# A nanobody against the loop surface of a B30.2/SPRY domain

The surface this nanobody covers is built mostly from loops, where tyrosines lie among acidic side chains. It belongs to a B30.2/SPRY domain-containing protein from Euteleosteomorpha. All structures and outcomes described here are computational predictions, and none comes from an experiment.

Target sequence: MLMLHRTGNKQSRDERKEITAELNREFRAGQYKSSLLSVLQLEEIAEMKEKLPKMVARVELRRVQSYAVDVTLDPDTANVYLVLSDDGKQVHDTYVEKNLPYNSERFYYTAAVLGKESFSSGRFYFEVQVEGKSEWTLGVARESINRRQDITPSPADGFWTVGLGNGNKYKAGPDVALSLQSAPKKVGVFVDYEDGLVSFYDVDTAAHIYSFTGCSFTEKLYPYFSPGLEDDGLNSAPLIITPIN

Starting nanobody: ELQLVESGGGLVQAGGSLTVSCAASGRTSGIYVMGWSRQAPGKERELVAGITRYGRTDYADSVKGRFTISRDNAKNTLYLQMNSLKPEDTAMYYCAAGYGRPVRGNFASRLDYWGQGTQVTVSG

Predicted complex (target, then binder):
Amino acid sequence: MLMLHRTGNKQSRDERKEITAELNREFRAGQYKSSLLSVLQLEEIAEMKEKLPKMVARVELRRVQSYAVDVTLDPDTANVYLVLSDDGKQVHDTYVEKNLPYNSERFYYTAAVLGKESFSSGRFYFEVQVEGKSEWTLGVARESINRRQDITPSPADGFWTVGLGNGNKYKAGPDVALSLQSAPKKVGVFVDYEDGLVSFYDVDTAAHIYSFTGCSFTEKLYPYFSPGLEDDGLNSAPLIITPIN
Amino acid sequence: ELQLVESGGGLVQAGGSLTVSCAASGRTSGIYVMGWSRQAPGKERELVAGITRYGRTDYADSVKGRFTISRDNAKNTLYLQMNSLKPEDTAMYYCAAGYGRPVRGNFASRLDYWGQGTQVTVSG
């Protein structure tokens, strides 16, 4: 039997301990009351109802983590205000424009960058640390996205993203407000190309954040990263692509 | 959707002063550049002044030293203080804004959203 835990109510835990002690006393005396057994069974059921969803979430996260891929950022796509680490795993925004030659693949409006590896079949997963940031957007984008204009990332425009914006507001794409139980420190991104699925997870809690379903993928998909504006130092922490253990 | 509404235009005598204002509403989060452009009858629209969200400014040579651009990020309001006005400053003044950052110092290329304008007429 899995270890049972009541919904964090200290009074309820103390009551269970008392009931258990009473039952042990009655077993030693050769007596057992049917009403006490029923209370213990109801408490066990309540504890299982609390724990089972968390266990299922952990199993699901482990399943999608088995599709982990190595993602490295592509400097040829990076907006001229972004700084990438030498290993291609970190990106942050600055207020200083780099003097870079023109590149048709570069984002010239949005402070964004793509991963080097693209995907046109199968399942893949990656994790991104977002800790310490007040603004960010991440997910996947199709190859043909507009990199030059003011476009709010949306599935219609070839973006499947979750992000944190002004006022601590989490969104999936432009239109779906998300009510998260806690601020994620690390976000997992899973794609099933054939099933048309993009799913997002809080890696630390295993909570499911959001899924885009019924997507019609016909192009290569690239990991997409926007660290958000650095906001006078308040959002200077990088997005970090992390290894999966 | 980002909306920009100008106010404060009017008739003023040469040598006088005037402040025009622009209220931004709607999608105001993330506005990086704001600016004022003007268009006199029969002339092309010209950028008069620009300002970034961090306070970096740029001015047309014709108004430098006479005009001051400022913005109040809390109120989402843009101002242009115009001093020592000349008849050649007579124009329709348009508020403009954008979310993109200047590339190679070009503020004008990022002013994607425009108001309807406010008329400034300098007599004498």

Residues are numbered sequentially along each chain, without an antibody numbering scheme. Initially, the binder's CDR3 runs across target Y81, D93, E97, Y108 and Y109, while CDR2 meets target D231 and D232 and CDR1 reaches target D150. Every swap is made in the binder, and each mutant is built from and compared with the best design so far.

## 1. V103S and R104S

In CDR3, V103 grazes target E97 and Y108, while R104 hydrogen-bonds through its backbone to target E97 and also bonds to the backbone of target L100. With serine at both positions, the mutant scores below the start. No reliable pose emerges, perhaps because serines offer this patch too little surface.

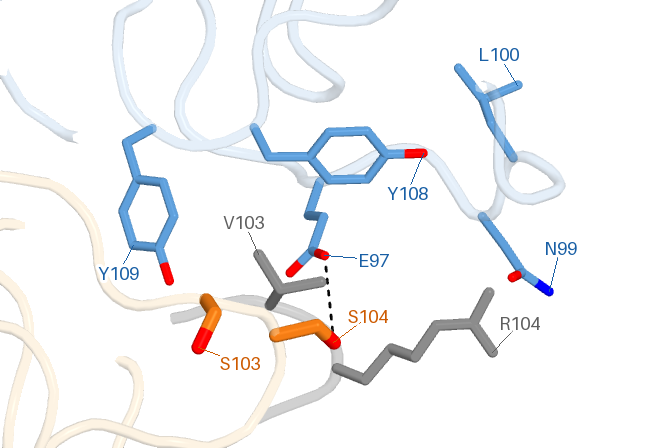
V103S and R104S near target E97, L100 and Y108, with old side chains gray, new ones orange and target residues blue. Throughout, dashed lines are the polar contacts of just the one model drawn; the discussion ignores those that don't recur across predictions.

## 2. G100V

The backbone of CDR3 residue G100 hydrogen-bonds to target Y109. Predicted binding is weaker with valine, and the binder cannot be placed with confidence. A branched side chain may crowd the site or resist a backbone shape that glycine adopts easily.

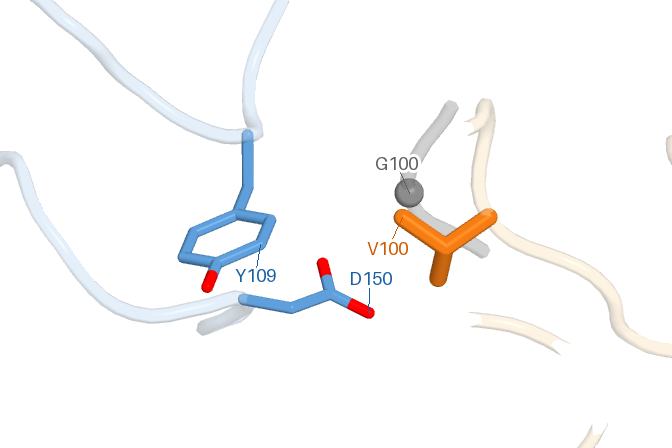
G100V beside target Y109 and D150.

## 3. Y32D, R53K and R104Y

Y32 in CDR1 brushes target L229, R53 in CDR2 forms a salt bridge with target D231, and R104 bonds to target E97 and L100. The mutant outperforms the start in silico and becomes the best design so far.

The pose shifts. Y104 keeps the backbone bond to target E97, lies against target V80, P101, Y102 and Y108, and bonds to the backbone of that proline. Neither D32 nor K53 holds a steady contact. Binder R56 now pairs with target E97 and V103 settles against target Y108 and Y109, while binder R27 and Y99 leave target D150 and Y54 loses its bond to target D231. An aromatic ring among proline and tyrosine rings is a plausible source of the gain, although no swap is isolated.

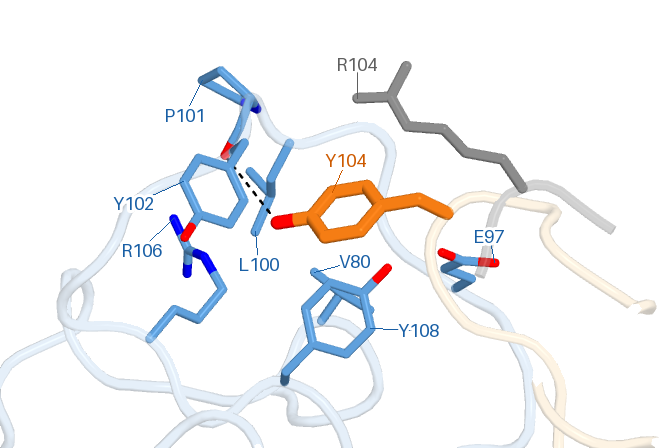
R104Y among target V80, P101, Y102 and Y108.

## 4. G30R and N106D

Neither G30 in CDR1 nor N106 in CDR3 touches the target consistently. The modelled interaction gets stronger, and both swaps are carried forward.

R30 forms salt bridges with target E135 and D231, whereas D106 has no stable partner. Binder K53 also pairs with target D232 and S109 bonds to target Y109, though binder G105 loses a backbone bond to target E97. Charge pairing at position 30 probably helps, but its share cannot be separated from that of N106D.

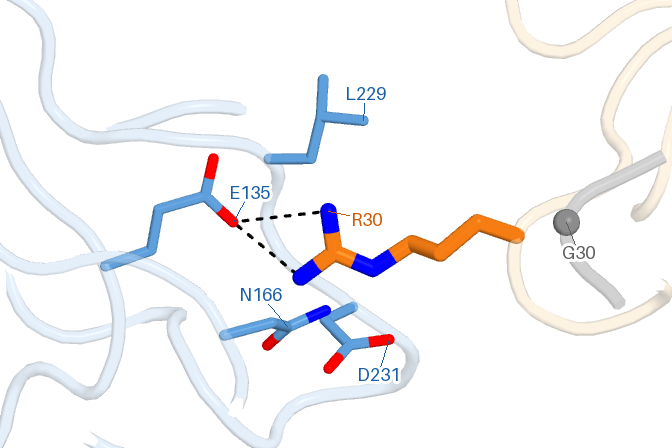
G30R near target E135, L229 and D231.

## 5. R56W

R56 in CDR2 makes a salt bridge with target E97. The tryptophan mutant underperforms in silico. W56 rests on target Y95, and binder Y54 and Y104 gain hydrogen bonds to target E230 and L100, respectively, but K53 parts from target D232. The new contacts apparently do not repay the lost charge pairs.

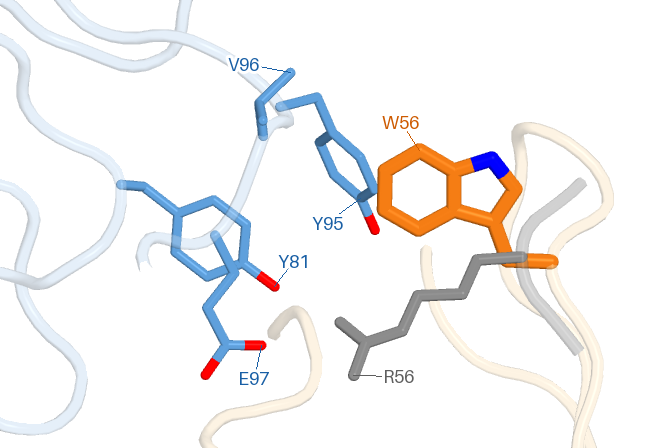
R56W beside target Y95 and E97.

## 6. Y54L and Y104H

Y54 in CDR2 lies against target Y95 and D232 and hydrogen-bonds to the latter, while Y104 contacts target E97, P101, Y102 and Y108. Predicted binding is much weaker.

L54 retains only target Y95. H104 keeps target E97 and Y108 but loses target P101 and Y102, and binder R30 separates from target D231. Both replacements may be too short to span their sites as tyrosine does.

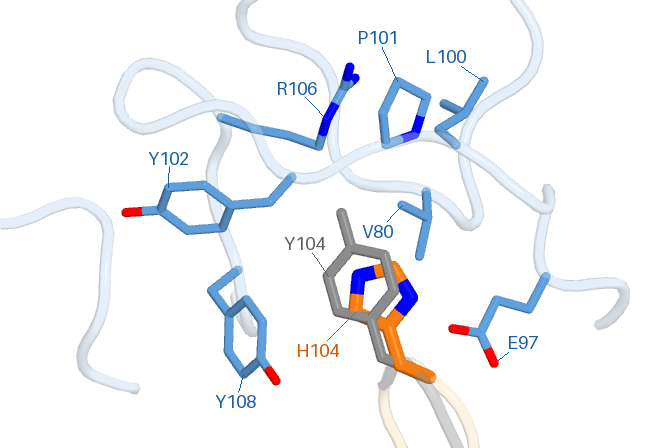
Y104H among target E97, P101, Y102 and Y108.

## 7. P102I and Y104L

In CDR3, the backbone of P102 bonds to target Y81, and the Y104 ring sits against target P101, Y102 and Y108. This mutant scores far below the best design so far. It has no dependable pose, so any explanation is tentative: losing proline may loosen the loop, and leucine may be a poor substitute for a flat ring.

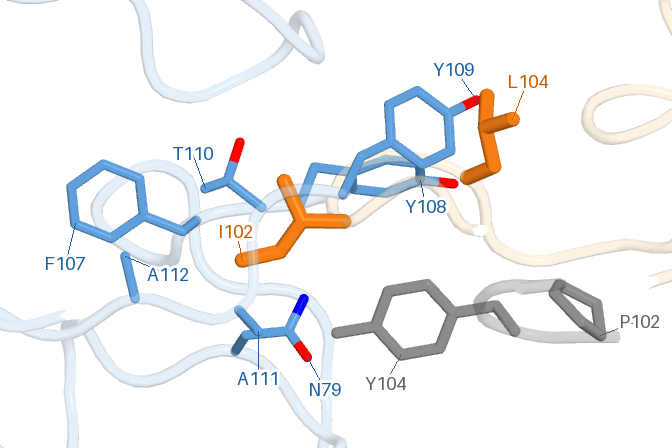
P102I and Y104L laid onto the earlier design's pose, near target N79, Y108 and Y109.

## 8. R56N and P102I

R56 pairs with target E97, and P102 makes its backbone bond to target Y81. The modelled interaction gets weaker. I102 preserves that bond, but N56 finds no lasting contact, binder Y54 loses its hydrogen bond to target D232, and Y104 comes away from target Y102. The missing salt bridge is a likely cost, though either swap could contribute.

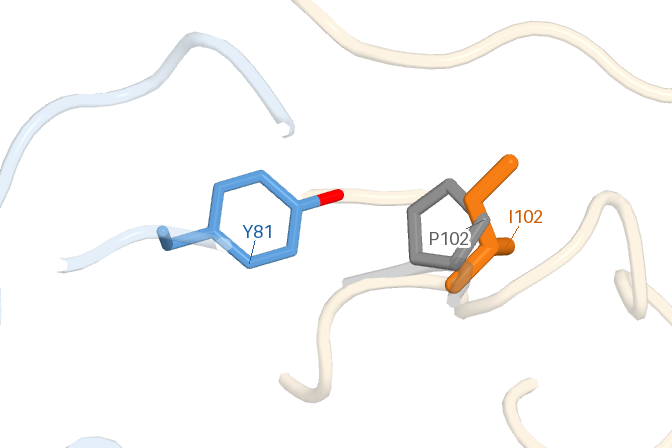
P102I beside target Y81.

## 9. S109D

Binder S109, in CDR3, hydrogen-bonds to target Y109. With this swap alone, predicted binding is far weaker and the pose becomes uncertain. Aspartate is larger and charged, and may not fit where a small hydroxyl does, especially on an already acidic surface.

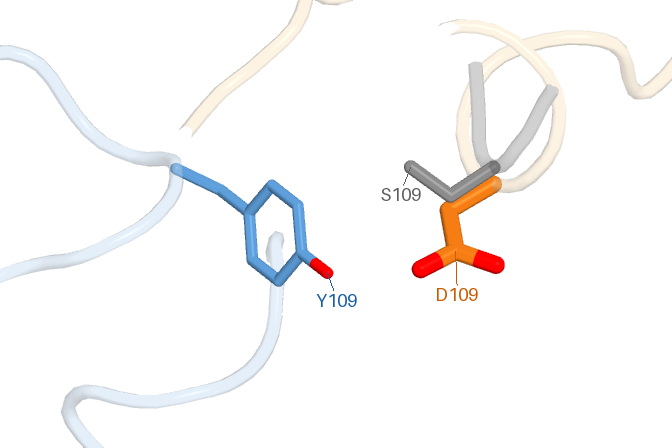
Binder swap S109D beside target Y109.

## 10. V103A

V103 rests against target Y108 and Y109. The alanine mutant scores above the best design so far and replaces it. A103 touches the same tyrosines, and binder D106 now lies against target Y109 and hydrogen-bonds to it. The smaller side chain may let CDR3 settle closer around that ring.

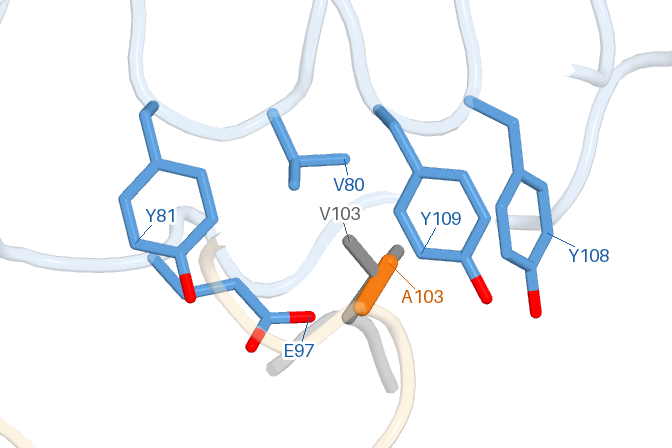
V103A near target V80, Y108 and Y109.

## 11. R30K, Y54H and Y104K

R30 bridges target E135 and D231, Y54 engages target Y95 and D232, and Y104 meets target E97, Y102 and Y108. The mutant underperforms by a wide margin in silico and yields no trustworthy pose. Lysine preserves the charge at position 30, so the loss of the tyrosines may matter more, but the effects cannot be separated.

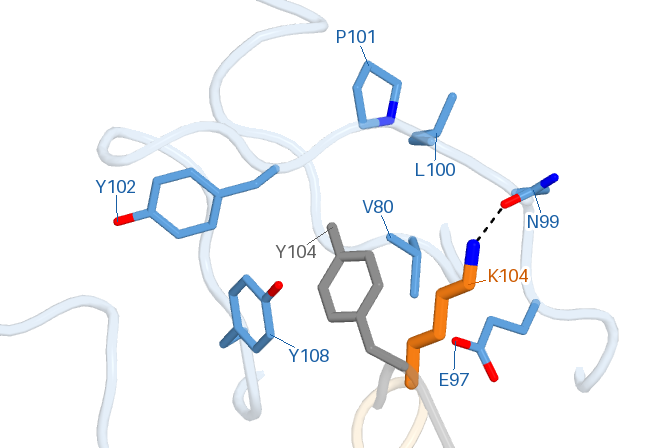
Y104K among target E97, P101, Y102 and Y108.

## 12. K53R, R56N and Y104S

K53 and R56 pair with target D232 and E97, respectively, and Y104 lies against target Y102 and Y108. The modelled interaction gets much weaker, with no convincing placement of the binder. K53R conserves charge, which leaves the lost charge at 56 and the lost ring at 104 as the likelier causes.

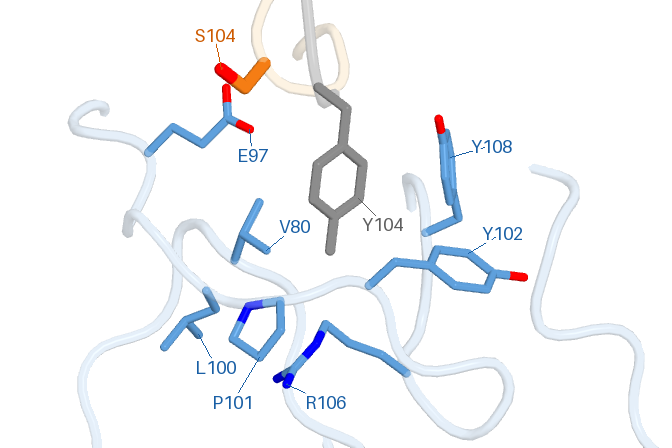
Y104S laid onto the earlier design's pose, near target P101, Y102 and Y108.

## 13. Y54F and P102I

Y54 touches target Y95 and hydrogen-bonds to the side chain and backbone of target D232, while P102 bonds to target Y81. This pair of swaps scores far below the best design so far, and its pose is unresolved. Phenylalanine lacks the tyrosine hydroxyl, which suggests that hydrogen bonding at 54 matters, although P102I may add to the loss.

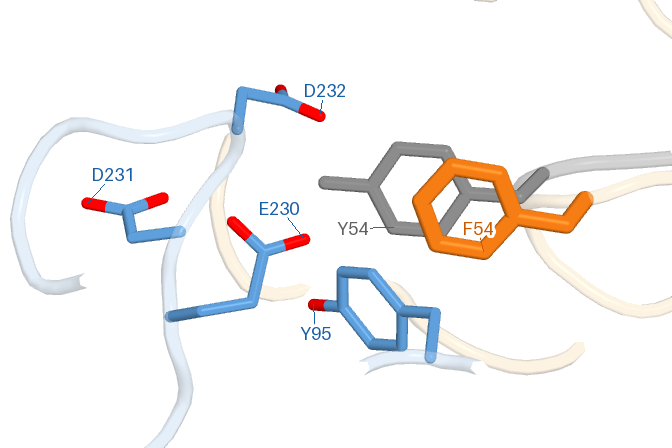
Y54F near target Y95, D231 and D232.

## 14. Y54F, D106P and R110L

Y54 bonds to target D232. In CDR3, D106 and R110 both contact target Y109, and R110 also forms a salt bridge with target D150. Predicted binding is much weaker, and no contacts can be assigned reliably. Each swap removes a polar group from the interface, so the damage may be cumulative.

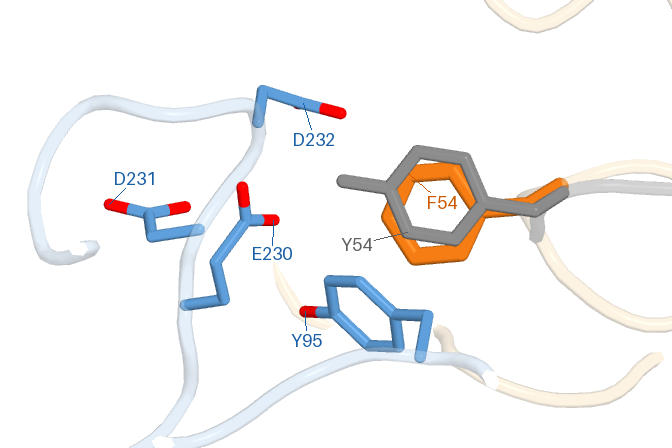
Y54F laid onto the earlier design's pose, beside target Y95 and D232.

## 15. R30S and A103V

R30 pairs with target E135 and D231, and A103 sits against target Y108 and Y109. The mutant underperforms in silico. S30 has no steady partner, and although V103 still meets the tyrosines, binder D106 leaves target Y109 and K53 leaves target D232. The change at D106 mirrors mutant 10, and both swaps probably carry a cost.

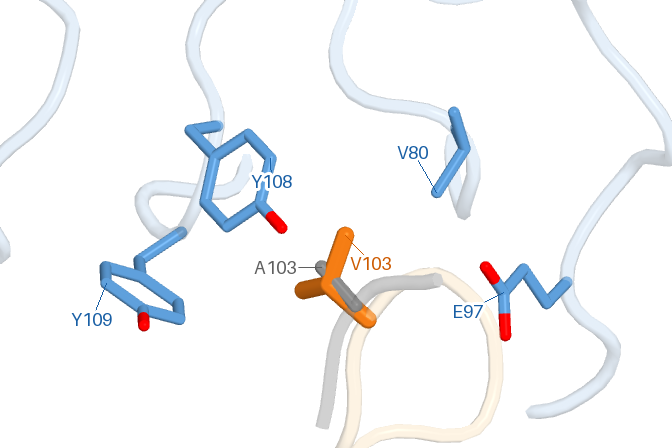
A103V near target Y108 and Y109.

## 16. R56H

R56 holds its salt bridge with target E97. With histidine, the modelled interaction gets weaker. Like tryptophan, H56 leans on target Y95, and binder K53 again loses target D232. A shorter, mostly neutral ring seems unable to replace arginine's reach and charge.

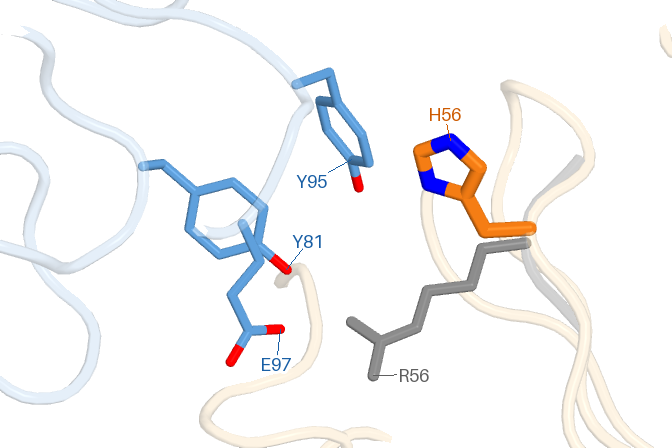
R56H near target Y81, Y95 and E97.

## The final design and what the target favors

The best design overall is mutant 10, which carries G30R, Y32D, R53K, V103A, R104Y and N106D. It scores far above the start, and its interface is predicted with moderate confidence.

Final sequence: ELQLVESGGGLVQAGGSLTVSCAASGRTSRIDVMGWSRQAPGKERELVAGITKYGRTDYADSVKGRFTISRDNAKNTLYLQMNSLKPEDTAMYYCAAGYGRPAYGDFASRLDYWGQGTQVTVSG

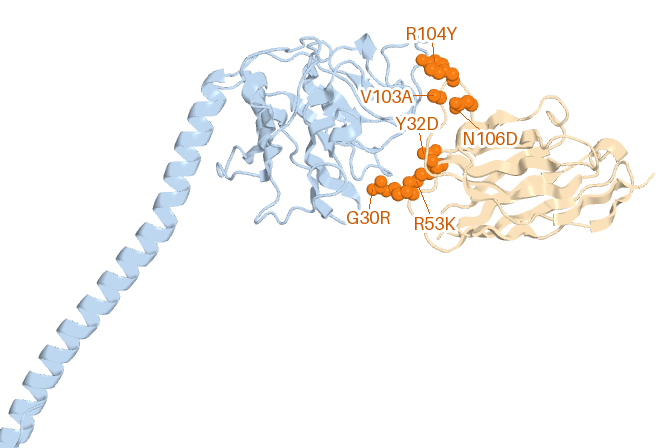
The whole final complex, with the target pale blue, the binder pale orange and side chains that differ from the start as orange spheres.

The predictions favor long, positive side chains facing the target's acids: binder R30 at target E135 and D231, K53 at target D232, R56 at target E97, and R110 at target D150. The evidence is clearest at position 56, where swaps are tested alone. Binder R101 pairs with target D93 and lies against target Y81 and Y95, but is never varied.

They also favor tyrosine at binder positions 54 and 104. The first combines contact with target Y95 and hydrogen bonding to target D232, while the second rests on target Y102 and Y108. Every mutant that replaces either tyrosine scores far lower, though always with other swaps present. Proline at binder position 102, bonded through its backbone to target Y81, also appears preferable, with the same caveat.

Around target Y109, the predictions favor compact binder residues: glycine at 100, alanine at 103 and serine at 109, with D106 adding a hydrogen bond. They argue against branched bulk at 100 or 103, aspartate at 109, giving up either interface tyrosine, and trading the salt bridge at 56 for contact between rings.